Side-chain swaps in an antibody Fv against an inhibitor I9 domain-containing protein

The target is an inhibitor I9 domain-containing protein from Rhizobiaceae: MKSLYYSIVVDETHLTQTNSIAEAASARGFEVRQVVSEIGAIFGCADQATLERLQQIPGVEEIRPCEDFQLPTFDPSTPQ

The starting Fv has heavy (HC) and light (LC) chains, each numbered sequentially: VH: QVQLVQSGAEVKKPGSSVKVSCKTSGGSFSSYGYNWVRQAPGQGPEWMGRVILIFGTINYAQKFQGRITITADKSTSTAYMELSSLTSEDTAIYYCARTPRLLSASKFAYWGQGTLVTVSS VL: QSVLTQPPSASGTPGQRVTISCSGSSSNIRFSSVNWYQHLPGTAPKLLMSSNRPGPSGVPARFSGSKSGTSASLAISGLRSEDEADYYCASYDSSLRGNVFGGGTKLTVL

All structures and effects on binding described here come from computational prediction, not from experiment.

1. The first design swaps HC Lys107, which forms a salt bridge with target Glu12, to His. The swap is predicted to loosen the binder's hold, so the starting Fv remains the running best. The variant cannot be placed reliably on the target, but a shorter, mostly neutral histidine probably pairs poorly with the carboxylate.

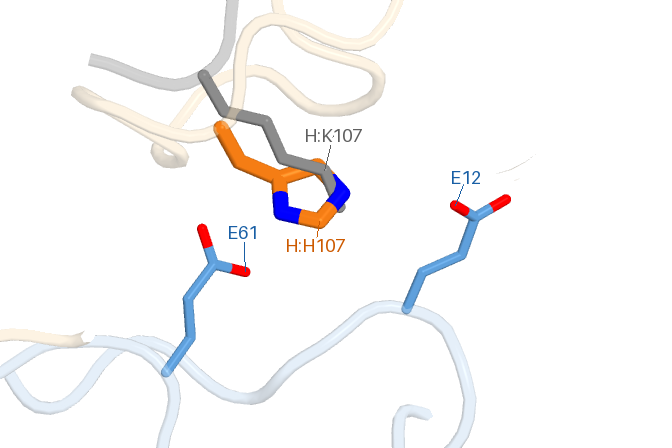
HC Lys107 to His, with the old side chain gray, the new one orange, and target Glu12 and Glu61 blue. Only one of the repeated predictions is pictured each time, with dashes for its possible hydrogen bonds; the text follows the consensus of the predictions, so the two can differ.

2. HC Ile54 to Val trims a side chain that grazes target Pro72. The predicted effect on binding is neutral, and the swap is not kept. Valine makes no persistent contact, suggesting that the original touch contributes little.

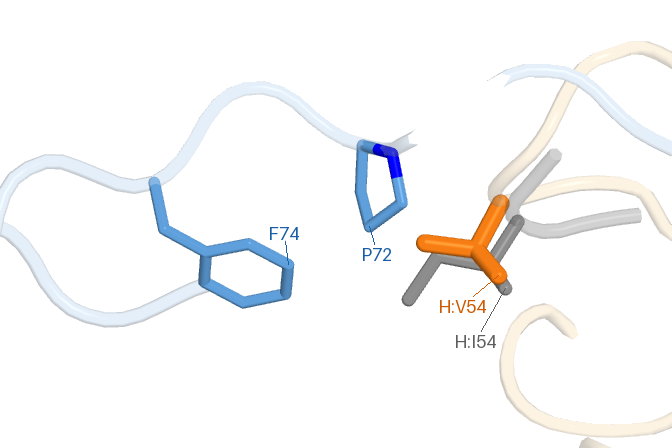
HC Ile54 to Val, beside target Pro72 and Phe74.

3. This design combines HC Ser104 to Thr, LC Ser33 to Phe and LC Tyr92 to Glu. Both serines hydrogen-bond to target Glu61, and the tyrosine rests against target Arg64. The variant's modelled engagement likely fades. With no dependable pose, contacts cannot show which swap is responsible.

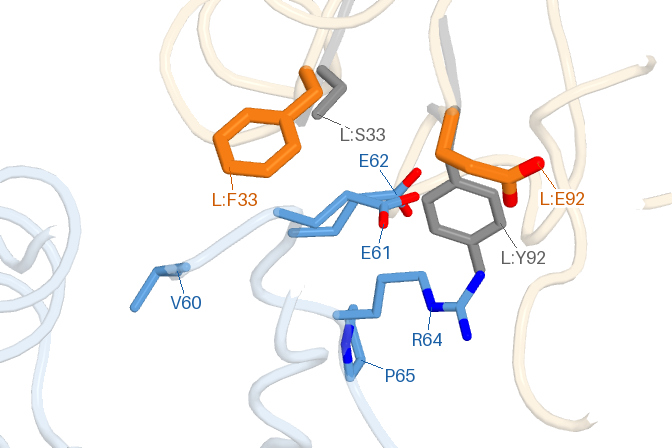
LC Ser33 to Phe and LC Tyr92 to Glu, overlaid on the earlier design's pose near target Glu61, Glu62 and Arg64.

4. HC Leu103 to Met accompanies LC Ser33 to Ala. The leucine lies against target Val9, Ile39 and Ala41, with a backbone hydrogen bond to Arg64, while the serine bonds to target Glu61. The pair leaves the predicted hold tighter, and this design becomes the running best. Methionine keeps the leucine's contacts and also reaches target Phe43. LC Ala33 trades the Glu61 bonds for a backbone bond to target Glu62, and HC Ala105 gains one too. The longer, flexible methionine may fill the hydrophobic patch better, although neither swap is tested alone.

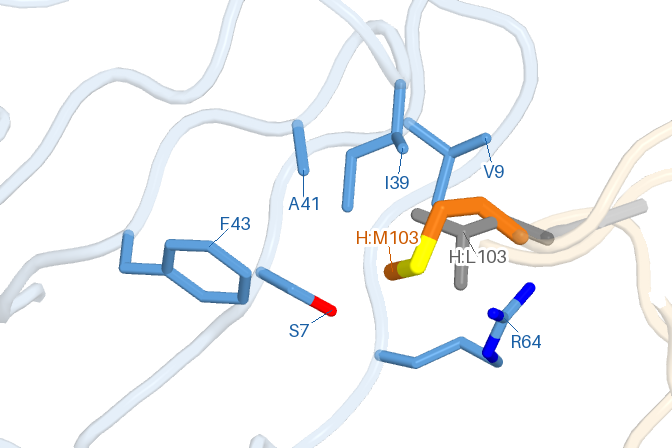
HC Leu103 to Met, among target Val9, Ile39, Ala41, Phe43 and Arg64.

5. LC Arg97 to Val replaces a residue that now only brushes target Glu67 and Asp68. Judged against the running best, the computed effect is neutral, and arginine stays. Valine still skims target Glu67, so a positive charge here appears dispensable.

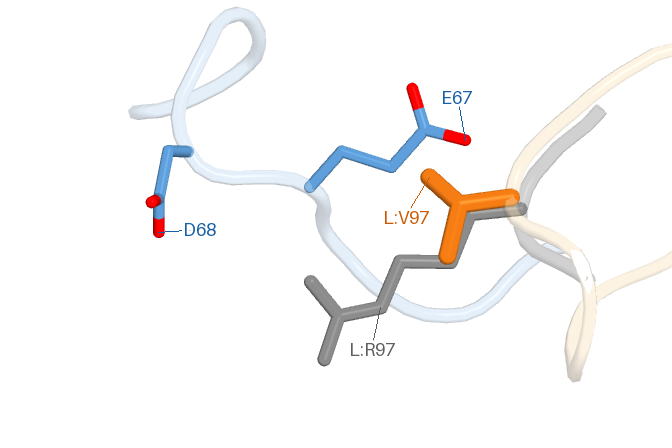
LC Arg97 to Val, near target Glu67 and Asp68.

6. The swaps are HC Arg101 to Tyr, LC Arg30 to Asn and LC Tyr92 to Lys. HC Arg101 hydrogen-bonds to the target backbone at Val10 and Ile39, touches Glu12 and pairs with Glu61. LC Arg30 pairs with target Glu52, and LC Tyr92 contacts target Arg64. Predicted engagement fades sharply, and no trustworthy pose emerges. Removing two salt bridges and setting lysine beside an arginine are plausible causes that cannot be separated.

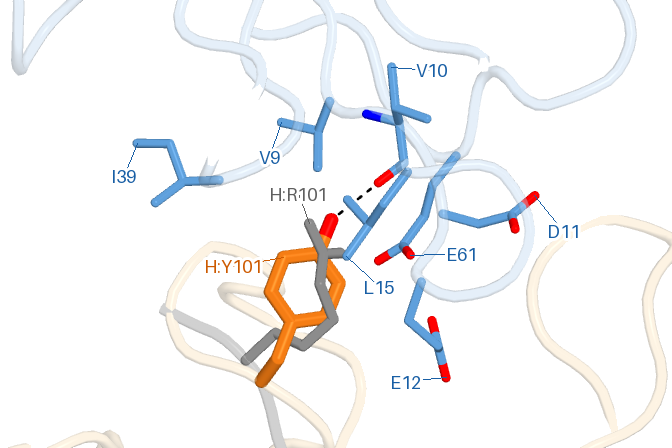
HC Arg101 to Tyr, with target Val10, Glu12, Ile39 and Glu61.

7. HC Pro100 to Leu alters a residue with no lasting target contact. The swap tightens the modelled hold and joins the running best. Leucine settles against target Glu12, HC Lys107 regains its salt bridge to that residue, and HC Leu102 picks up target Phe74. Added packing probably helps, and removing the proline's constraint may let the loop seat better.

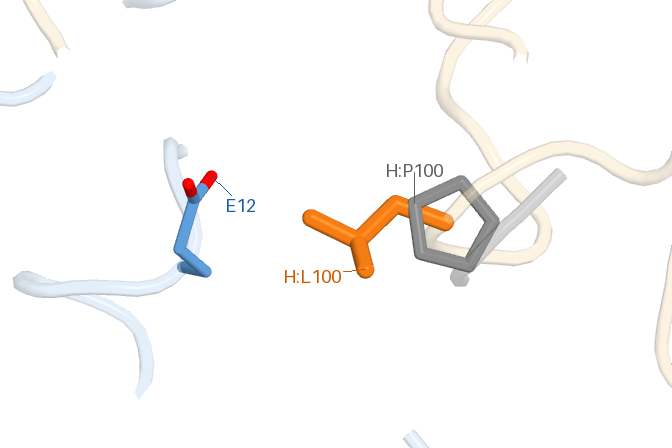
HC Pro100 to Leu, next to target Glu12.

8. This design carries HC Ser31 to Lys, HC Phe55 to Leu and LC Phe31 to Tyr. The serine grazes target Pro79 and Gln80, and HC Phe55 covers target Phe69, Leu71 and Pro72. LC Phe31 lies on target helix residues Leu51, Glu52 and Gln55, with a backbone bond to Ile63. The predicted effect is a reduction in binding. Lysine finds no stable partner, leucine retains only target Pro72, and HC Ile54 loses target Phe74. This lost packing may outweigh the gains, which include tyrosine's hydrogen bonds to target Gln48 and Glu52.

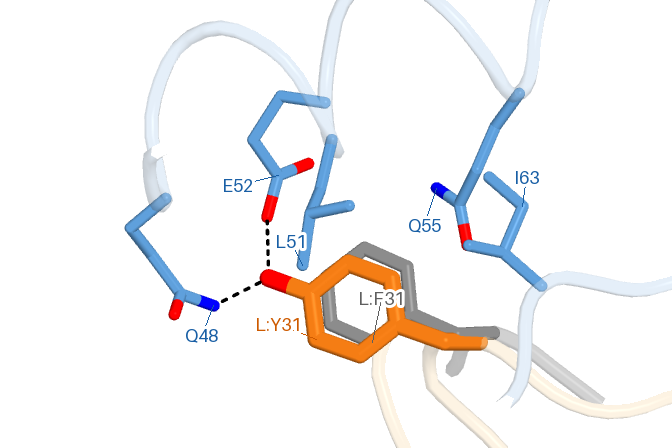
LC Phe31 to Tyr, against target Gln48, Leu51, Glu52 and Gln55.

9. HC Phe55 to Arg, HC Leu100 to Tyr and LC Tyr92 to Phe change residues that contact, respectively, the target's Phe69, Leu71 and Pro72 patch, Glu12 and Arg64. The variant's computed engagement likely weakens. The new aromatic residues preserve their predecessors' contacts, but arginine keeps only target Pro72. HC Leu102 also loses target Phe74, and HC Ala105 its bond to target Glu62. Poorer coverage of the nonpolar patch is again a possible cause.

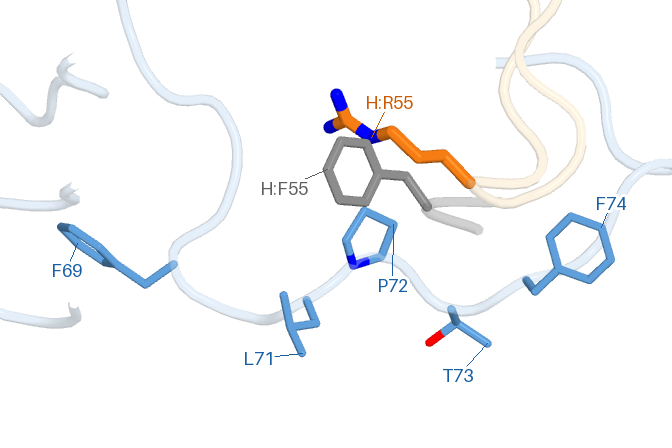
HC Phe55 to Arg, near target Phe69, Leu71, Pro72 and Phe74.

10. HC Leu100 to Thr shortens the side chain resting on target Glu12. The swap leaves the predicted hold looser than that of the running best. Threonine has no consistent contact, and HC Lys107 loses a salt bridge to target Glu61. Leucine's advantage therefore seems to involve its side chain, beyond simply replacing proline.

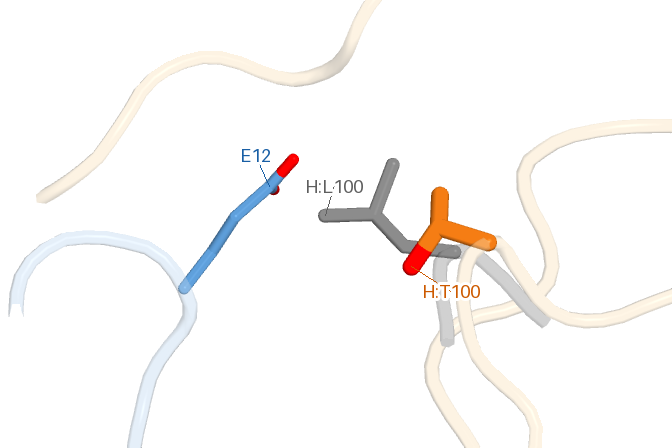
HC Leu100 to Thr, next to target Glu12.

11. This design combines HC Gly56 to Asp, LC Ser32 to Gly and LC Gly55 to Ser. Only the original serine meets the target, lightly, at Glu62 and Ile63. The computed effect on binding is an improvement, and all three swaps enter the running best. LC Gly32 skims target Glu61 and Glu62, while the other two still lack stable contacts. HC Arg101 loses its salt bridge to target Glu61, and LC Ala33 its bond to target Glu62. These contacts do not explain the gain.

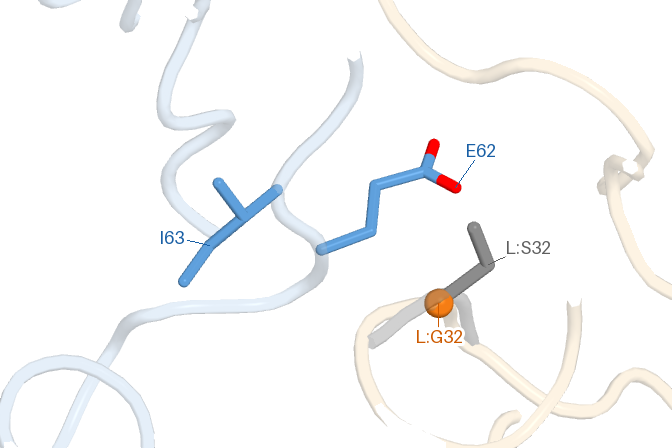
LC Ser32 to Gly, beside target Glu62 and Ile63.

12. The swaps are HC Leu100 to Tyr, LC Phe31 to His and LC Arg53 to Tyr. Leucine contacts target Glu12, phenylalanine lies along the target helix, and arginine now forms a salt bridge with target Asp11 and a hydrogen bond with Thr13. Engagement is predicted to fall steeply. HC Tyr100 still meets target Glu12, but both new LC residues make only glancing contacts, and HC Ile54 loses target Phe74. Giving up two LC anchors together probably explains much of the drop.

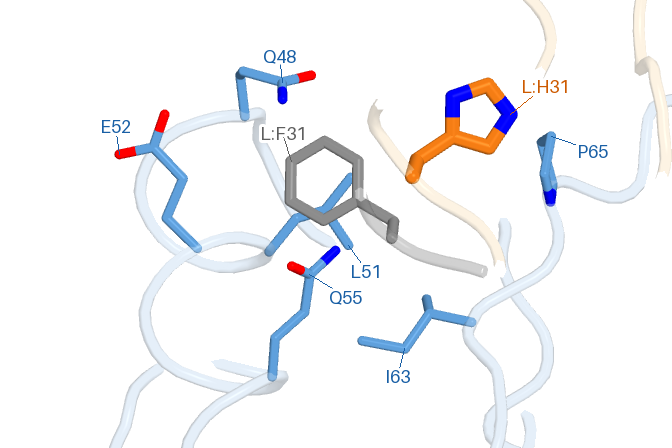
LC Phe31 to His, with target Gln48, Leu51, Glu52, Gln55 and Ile63.

13. LC Arg53 to Phe, made alone, replaces the partner of target Asp11 and Thr13. The modelled hold loosens. Phenylalanine merely brushes target Asp11, and HC Leu102 loses target Phe74. The likely reason is that the ring offers neither charge nor hydrogen bonds to this polar loop.

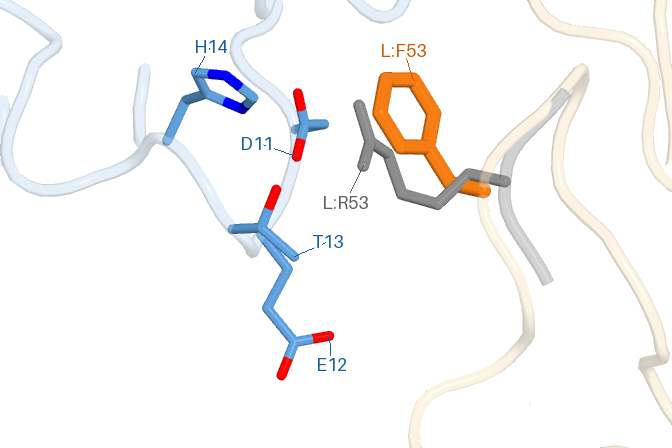
LC Arg53 to Phe, near target Asp11 and Thr13.

14. HC Lys107 to Glu reverses a charge that bridges target Glu12 and Glu61. The expected effect on binding is a reduction. The new carboxylate sits close to target Glu61, and despite some gains elsewhere, HC Leu100, Arg101 and Leu102 each lose a contact. Repulsion probably unsettles the loop, and the earlier histidine result also points to a need for positive charge.

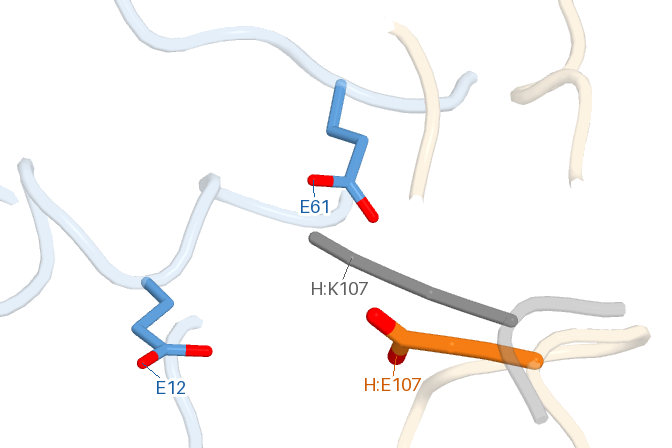
HC Lys107 to Glu, with target Glu12 and Glu61.

15. HC Leu100 to Met and LC Phe31 to Trp change the residues lying on target Glu12 and the target helix, respectively. The variant's modelled engagement likely fades. Tryptophan reproduces the phenylalanine's contacts, whereas methionine only grazes target Glu12. That lost packing fits the threonine result, though a cost from the larger ring cannot be excluded.

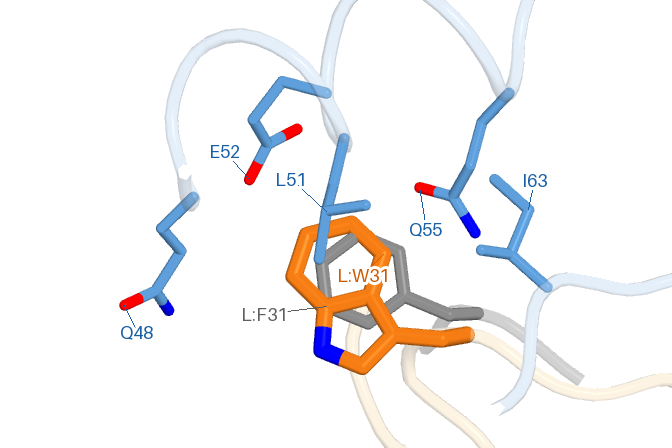
LC Phe31 to Trp, against target Gln48, Leu51, Glu52 and Gln55.

16. HC Met103 to Gly is paired with LC Arg53 to Asn. Methionine covers target Val9, Ile39, Ala41 and Phe43, and arginine engages target Asp11 and Thr13. The pair leaves the predicted hold far looser. Both new residues scarcely reach the target, and HC Ile54, Leu102 and Ser104 lose contacts as well. Vacating the hydrophobic patch while removing a salt bridge probably disturbs the wider interface.

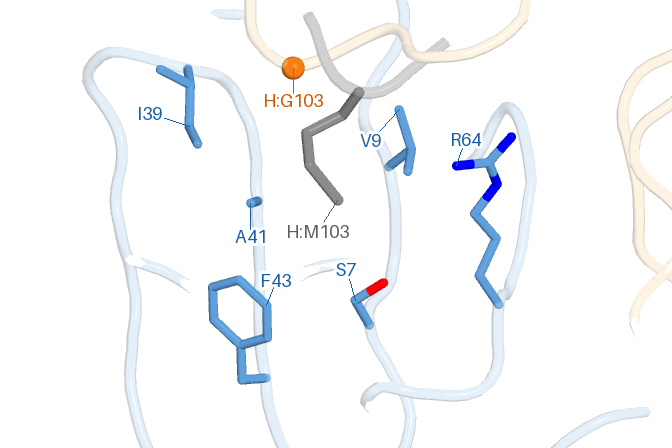
HC Met103 to Gly, among target Val9, Ile39, Ala41 and Phe43.

Design 11 is the best overall and is predicted to bind far better than the starting Fv. It carries HC Gly56 to Asp, Pro100 to Leu and Leu103 to Met, together with LC Ser32 to Gly, Ser33 to Ala and Gly55 to Ser.

Its sequence is: VH: QVQLVQSGAEVKKPGSSVKVSCKTSGGSFSSYGYNWVRQAPGQGPEWMGRVILIFDTINYAQKFQGRITITADKSTSTAYMELSSLTSEDTAIYYCARTLRLMSASKFAYWGQGTLVTVSS VL: QSVLTQPPSASGTPGQRVTISCSGSSSNIRFGAVNWYQHLPGTAPKLLMSSNRPSPSGVPARFSGSKSGTSASLAISGLRSEDEADYYCASYDSSLRGNVFGGGTKLTVL

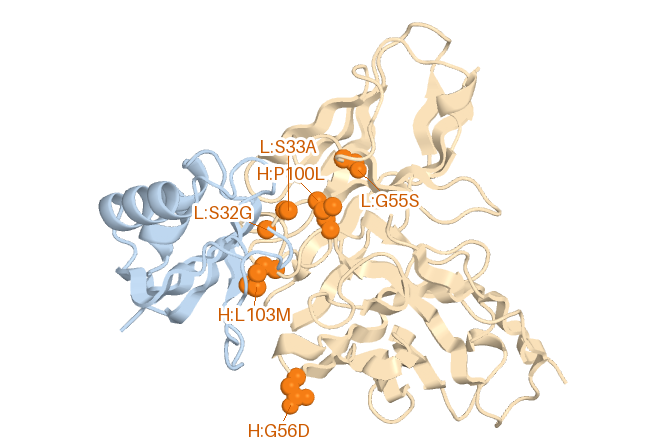
The final complex, with the target pale blue, the binder pale orange and side chains that differ from the start as orange spheres.

Against this target, the predictions favor nonpolar packing combined with positive charges facing acidic residues. The third HC hypervariable loop carries much of the interface. It is best served by a long hydrophobic side chain at HC 103 over target Val9, Ile39, Ala41 and Phe43, leucine at HC 100 against target Glu12, and lysine at HC 107 bridging target Glu12 and Glu61. Arginine is favored at LC 53, facing target Asp11 and Thr13.

Combined swaps, which are also the only evidence for HC 103, more tentatively support keeping HC Arg101 on the target backbone, HC Phe55 on target Phe69, Leu71 and Pro72, LC Arg30 and Phe31 on the target helix, and an aromatic ring at LC 92 against target Arg64. The predictions disfavor removing or reversing the charges at HC 107 and LC 53, and making the hydrophobic anchors smaller or more polar.